# Mutational analysis of a nanobody designed against a bacteriocin immunity protein

The target is a bacteriocin immunity protein from Lactobacillaceae.

Target sequence: MSTQSQITQTQVLDAISRAALMLERQDAAQSGLQLLLNEFRRSLLQTSGQAATTVLYHGKIKSYLLQHPSNYPDSVAALSSLLDHFVAAQ

Starting nanobody, numbered sequentially along the chain: QLQLVESGGGLVQAGGSMRLSCAASGFISDSALGWHRQAPGKQRELVAKIYETTAVYDDSVKGRFTISRDNTKNTVYLQMNSLKVEDTAVYYCAAYIFEGGDLVQYWGQGTQVTVSS

Co-folded model of the target and the binder:
Amino acid sequence: MSTQSQITQTQVLDAISRAALMLERQDAAQSGLQLLLNEFRRSLLQTSGQAATTVLYHGKIKSYLLQHPSNYPDSVAALSSLLDHFVAAQ
Amino acid sequence: QLQLVESGGGLVQAGGSMRLSCAASGFISDSALGWHRQAPGKQRELVAKIYETTAVYDDSVKGRFTISRDNTKNTVYLQMNSLKVEDTAVYYCAAYIFEGGDLVQYWGQGTQVTVSS
């Protein structure tokens, strides 16, 4: 078992924060992603089912990014990659 | 409630330099910090934003402006070089922080920057 399969809730919360805090509110696609990331962060803080919640929001984020192209900050790609690794280890 | 107070604005000739400061009344280490500006009759627009050590800039100021922060002083700075008349605006400090599950934005009162030709 590799250490990559043990992505922590703190790492996920940090990646969400890095992405959400750097989004441009004036860009409609980025504003919508910010709302989705706020939901994701809120859900993780209020749930005992963090793994299931992370899998759910990984799917929502991937779908959103496919449907809403924009010049997203690099932190969005970093978040997506972190979540890819999380889901691959479940 | 976080309060932000800008200082350092004023009159400067085109080609000149100016440094803006923004003092925060509380911890800013977990927040993103930014500078926005608003020229008369225009919408407020992002100039620069920083989170941790990563900064982004509007294309119109890249290479001329530098955002930085000093967490020990709860202060964010904007160094403005090679100023142009079109940089004339009221400059606002902003903080973006999570309060519980919500992303909240705080604004300063603004400081006038006027660039004369």

All structures and binding outcomes here are computed predictions, unsupported by any affinity measurement.

## 1. K49I

K49I, in CDR2, makes predicted binding much weaker than in the starting design. The lysine hydrogen-bonds to the backbone of target L21 and L23 and rests against M22. Isoleucine cannot make those bonds, which may explain why the variant has no reliable modelled pose.

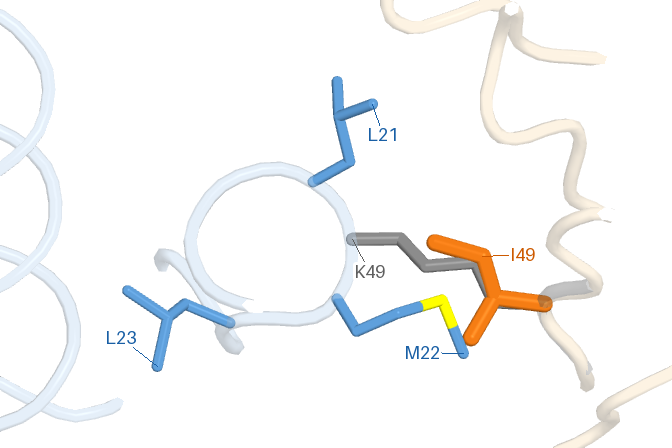
K49I overlaid on the earlier design's pose, with the old side chain gray, the new one orange and target L21, M22 and L23 blue. Only one of the repeated predictions is pictured each time, with dashes for its possible hydrogen bonds; the text follows the consensus of the predictions, so the two can differ.

## 2. V56K and Q105E

With V56K in CDR2 and Q105E in CDR3, computed binding goes up, and the variant becomes the incumbent. K56 keeps valine's contact with target M22, adding a hydrogen bond to its backbone and a salt bridge to E24. E105 turns a marginal contact with target R25 into a salt bridge, while binder G100 loses its backbone hydrogen bond to target R41. Matching the target loop's charges plausibly helps, but the two mutations' contributions are not separated here.

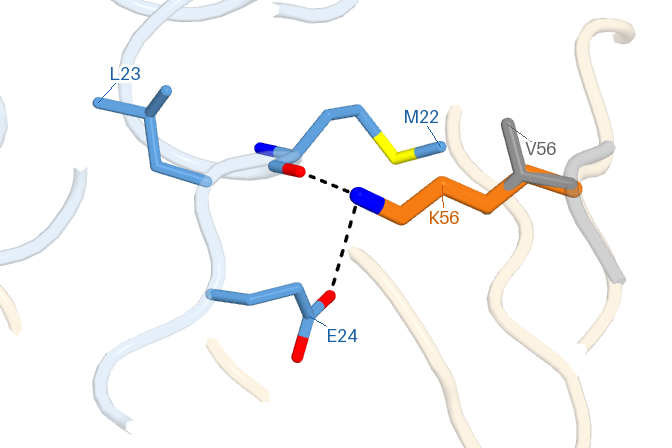
V56K beside target M22, L23 and E24.

## 3. E105Q

The reversion E105Q is inferior to the incumbent by the score. The salt bridge to target R25 becomes a hydrogen bond, and binder L46 and K49 lose their contacts with target E24. The glutamate therefore appears useful in this background, and it stays.

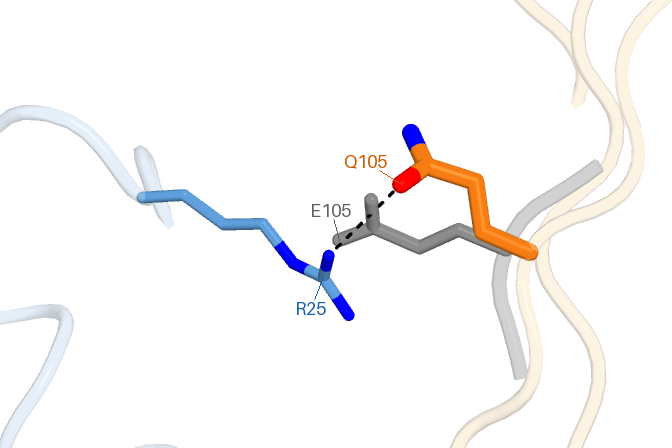
E105Q beside target R25.

## 4. K49M

Predicted affinity falls with K49M. Methionine still lies against target M22, but gives up the backbone hydrogen bonds to L21 and L23 and the salt bridge to E24. Packing also shifts elsewhere. A long nonpolar chain seems unable to stand in for lysine's ammonium group.

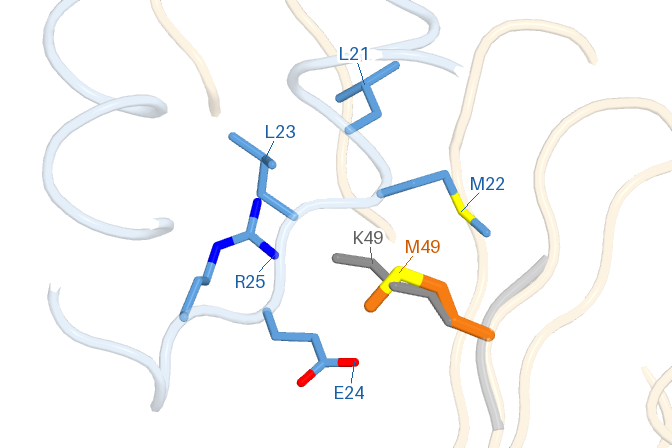
K49M with target L21, M22, L23, E24 and R25.

## 5. Y51E

Y51E, in CDR2, is predicted to be strongly deleterious. The tyrosine covers target R18, L21 and M22. Glutamate forms a salt bridge with R18 and keeps M22, but both it and binder L103 lose target L21, and binder L46 and K49 disengage from target E24. The new charge pair apparently cannot repay the lost aromatic packing.

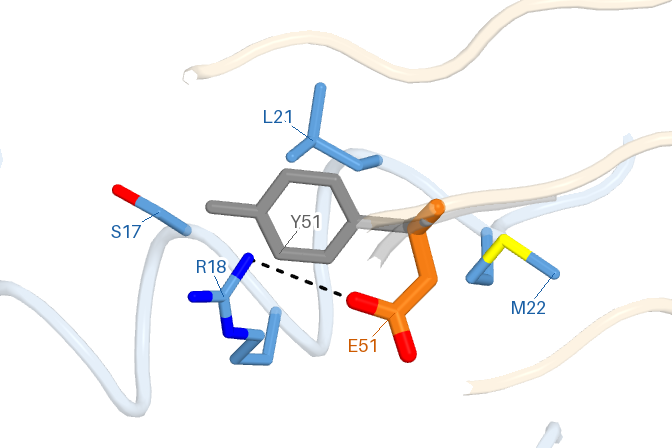
Y51E with target S17, R18, L21 and M22.

## 6. Y96L

Predicted binding is stronger with the CDR3 mutation Y96L, which is carried forward. Tyrosine only grazes target L21, whereas leucine packs against it, suggesting a better hydrophobic fit. Binder G100 also regains its backbone hydrogen bond to target R41. The gain comes even though binder L46 and K49 lose target E24 and binder L103 loses target L21.

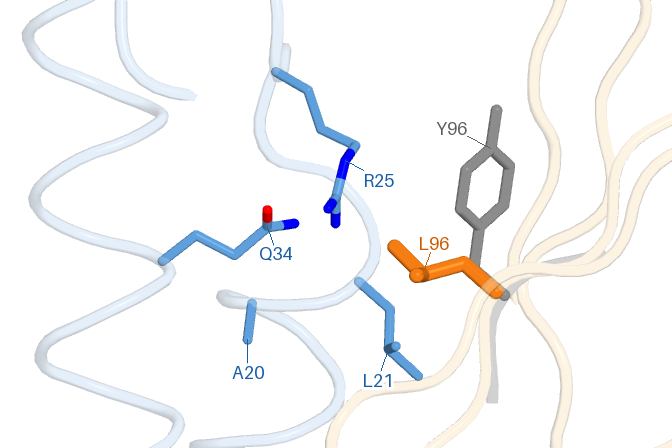
Y96L among target A20, L21, R25 and Q34.

## 7. E105Q

On the incumbent carrying L96, E105Q is predicted to be neutral, and E105 is retained. Glutamine gives up the packing and salt bridge with target R25, leaving only a glancing contact. Taken with variant 3, this suggests that the value of the charge pair depends on the surrounding interface.

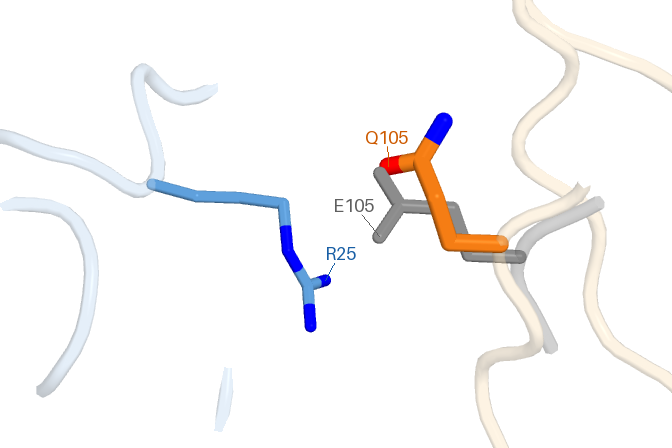
E105Q next to target R25.

## 8. Y51A

Computed binding goes down sharply with Y51A. Tyrosine here spans target S17, R18, L21 and M22, of which alanine reaches only M22. Binder K56 also loses its hold on target M22, and binder F98 its contact with target N38. As with Y51E, the likely cause is removal of a broad ring from the helix surface.

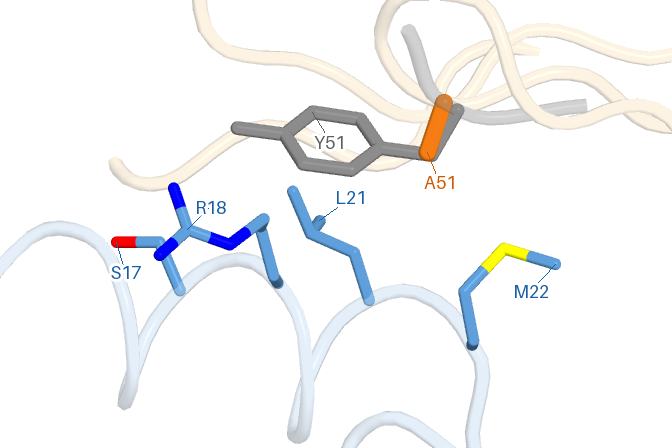
Y51A facing target S17, R18, L21 and M22.

## 9. K49I

Predicted affinity again falls steeply with K49I, now made on the L96 incumbent. Isoleucine preserves the contact with target M22 but not the hydrogen bonds to the L21 and L23 backbone. Methionine shares this deficit, which points to those bonds as lysine's main contribution.

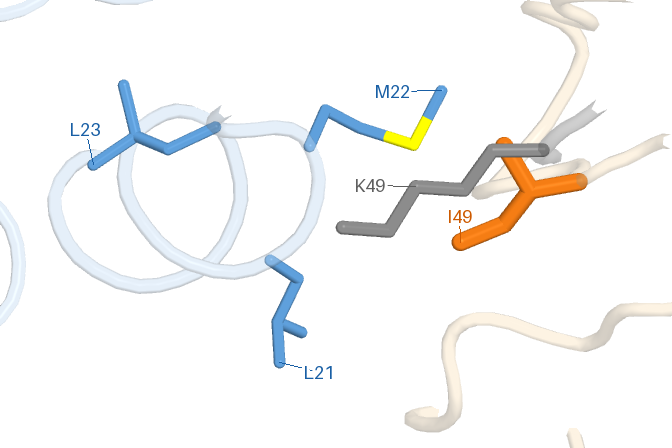
K49I beside target L21, M22 and L23.

## 10. F98V

F98V, in CDR3, is far inferior by the score. The phenylalanine bridges two helical stretches of the target, touching S17, A20 and L21 on one and N38 and R41 on the other. The variant cannot be placed with confidence, perhaps because valine is too short to fill this space.

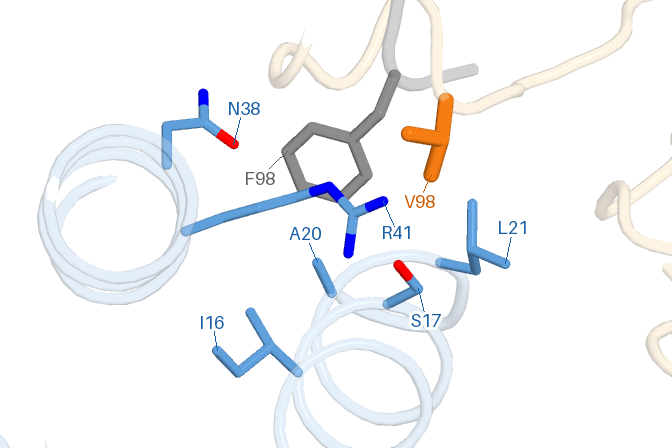
F98V among target I16, S17, A20, L21, N38 and R41.

## 11. I97R

Predicted affinity rises with I97R in CDR3, and the mutation joins the incumbent. Both isoleucine and arginine merely brush target L21, so the contacts do not explain the gain.

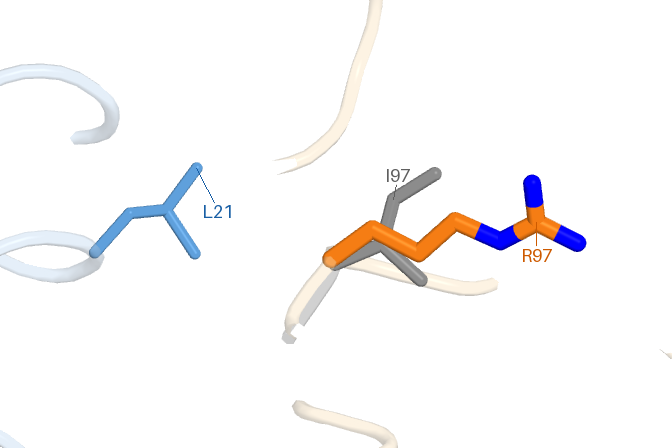
I97R near target L21.

## 12. F98L

F98L leaves predicted binding much weaker. Leucine retains target S17, L21 and R41 but misses A20 and N38, and binder K56 loses its hydrogen bond to the target M22 backbone. Hydrophobicity alone seems insufficient without the ring's size and flat shape.

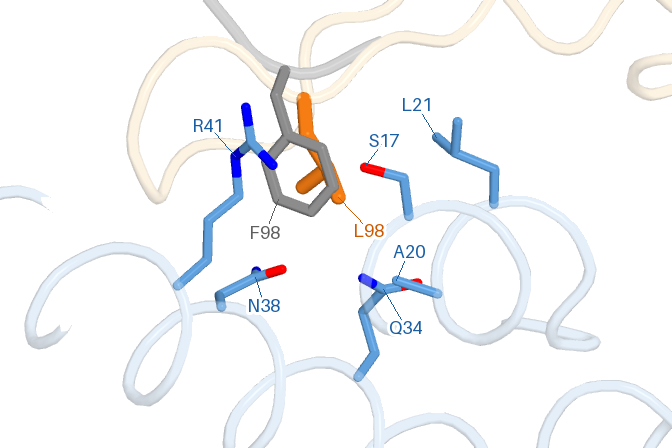
F98L among target S17, A20, L21, Q34, N38 and R41.

## 13. G101L

The CDR3 mutation G101L is predicted to be beneficial and is kept. Glycine offers only a backbone hydrogen bond to target R42, which leucine exchanges for packing against R42, L45 and Q46. Elsewhere, binder L46 regains target E24, while binder F98 loses target N38. The benefit probably comes from covering more of the target helix.

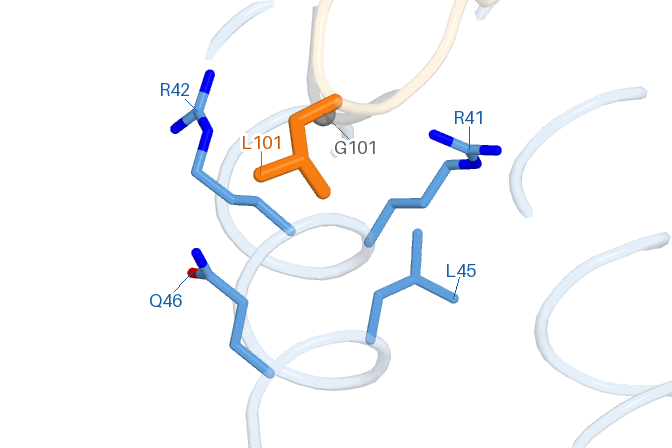
G101L with target R41, R42, L45 and Q46.

## 14. L96D and L103F

When L96D and L103F are combined in CDR3, computed binding goes down markedly. In the incumbent, L96 contacts target L21 and L103 contacts target Q34; the variant yields no trustworthy pose. Placing a carboxylate against a leucine is a plausible cause, although neither mutation is tested alone.

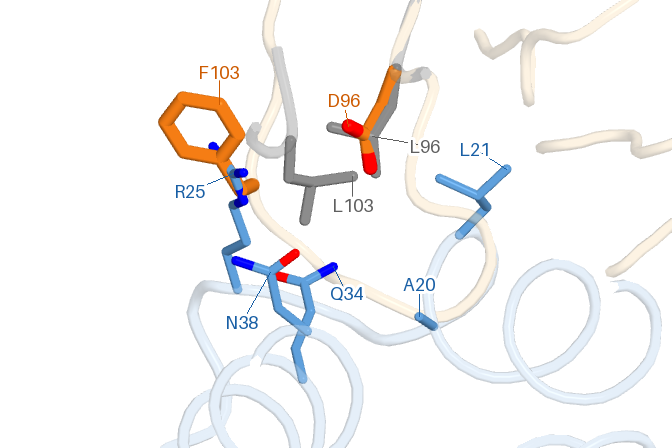
L96D and L103F overlaid on the earlier design's pose, with target A20, L21, R25, Q34 and N38.

## 15. F98M

F98M is inferior by the score. Methionine keeps target R41 but loses S17, A20 and L21, and binder Y51 also parts from target S17. A flexible chain appears to bridge the helices less effectively than a rigid ring.

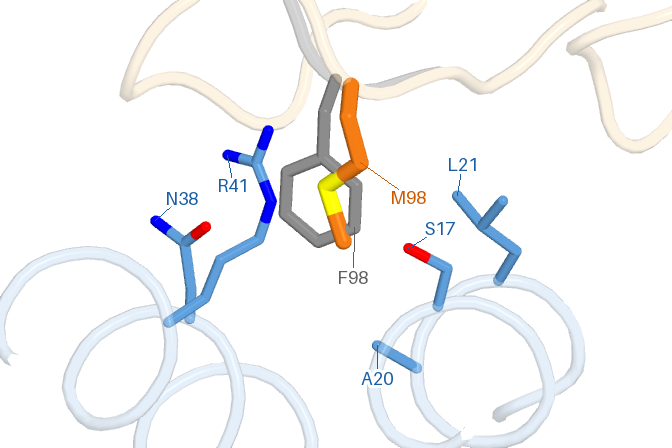
F98M among target S17, A20, L21, N38 and R41.

## 16. R97W and L103Y

Predicted binding is weaker with the CDR3 pair R97W and L103Y. Tryptophan, like arginine, hardly reaches target L21. Y103 keeps target Q34 and adds L21, while binder L96 loses its contact with that residue. This variant alone cannot assign the loss to either mutation.

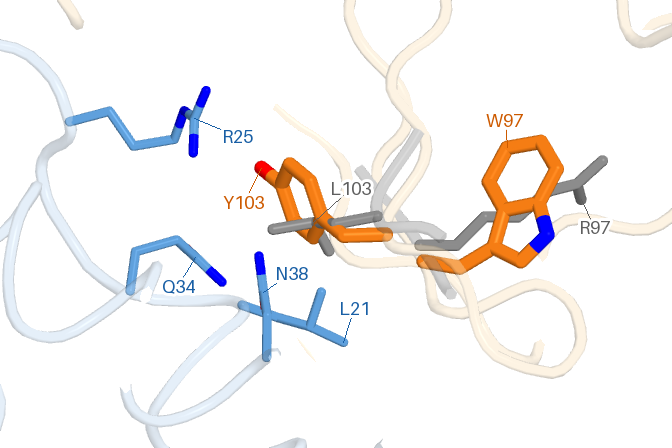
R97W and L103Y with target L21, R25, Q34 and N38.

## 17. F98V

On the incumbent carrying R97 and L101, F98V is again predicted to be strongly deleterious. Valine touches only target R41, abandoning S17, A20 and L21. Binder Y51 loses target S17, and binder L101 trades its contact with target Q46 for a backbone hydrogen bond to N38. The pattern supports a need for a larger side chain at position 98.

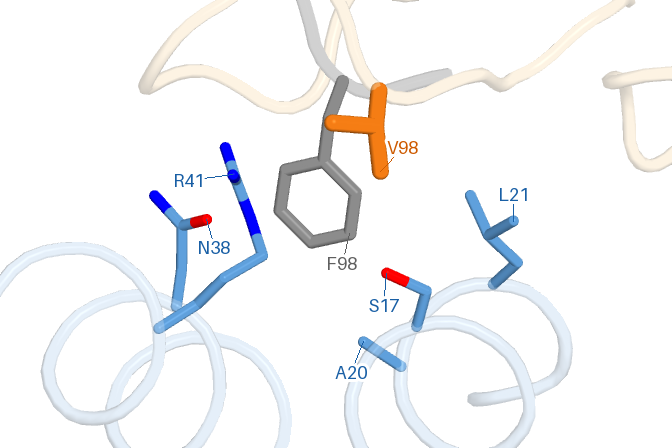
F98V with target S17, A20, L21, N38 and R41.

## 18. F98W

Computed binding is essentially unchanged by F98W, so F98 stays. Tryptophan keeps target A20 and R41, gains N38, loses L21 and hydrogen-bonds to S17. Its tolerance, set against valine, leucine and methionine, suggests that the site prefers an aromatic ring.

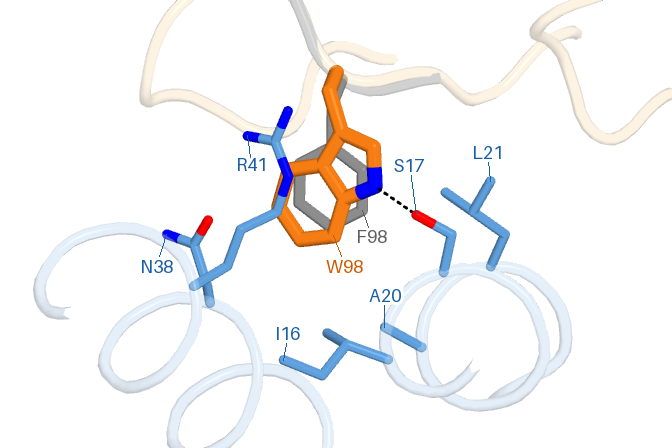
F98W among target I16, S17, A20, L21, N38 and R41.

## 19. L103Y

L103Y alone is predicted to be neutral and is not adopted. Tyrosine adds target L21 and N38 to the existing Q34 contact, but binder L96 loses target L21, so the changes may cancel. The loss in variant 16 thus probably involves R97W, by itself or in combination with Y103.

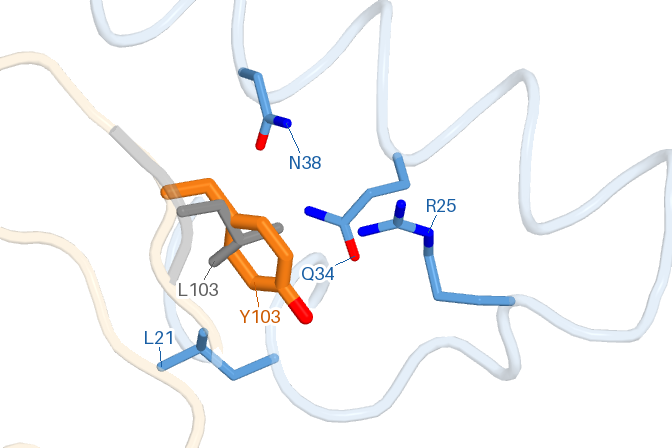
L103Y with target L21, R25, Q34 and N38.

## Final design and target preferences

The best design is variant 13, which carries V56K, Y96L, I97R, G101L and Q105E. Its predicted binding is far stronger than that of the starting nanobody, and its interface is modelled with confidence.

Final sequence: QLQLVESGGGLVQAGGSMRLSCAASGFISDSALGWHRQAPGKQRELVAKIYETTAKYDDSVKGRFTISRDNTKNTVYLQMNSLKVEDTAVYYCAALRFEGLDLVEYWGQGTQVTVSS

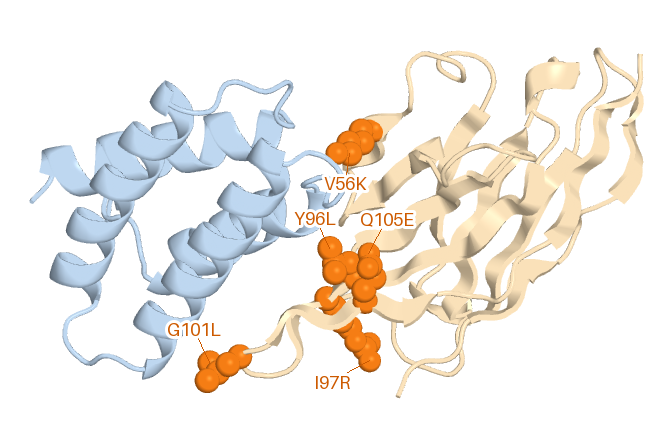
The final complex, with the target pale blue, the binder pale orange and side chains that differ from the start as orange spheres.

The predictions favor a binder built around target L21 and M22 and anchored by positions 49, 51 and 98. Position 49 calls for lysine to hydrogen-bond to the target backbone, position 51 for tyrosine to lie across the helix, and position 98 for phenylalanine or tryptophan to span target A20 and R41.

Around this core, they favor leucine at binder position 96, against target L21, and at 101, against target R42, L45 and Q46. Complementary charges pair binder E52 with target R18, K56 with target E24 and E105 with target R25. Of these, E52 is never varied, K56 is not tested alone, and E105 helps in only one of two backgrounds. Arginine is preferred at binder position 97 for no visible structural reason, and 103 accepts leucine or tyrosine.

The predictions argue against nonpolar replacements for K49, loss of the ring at 51 or 98 and, less certainly, aspartate at 96 or tryptophan at 97.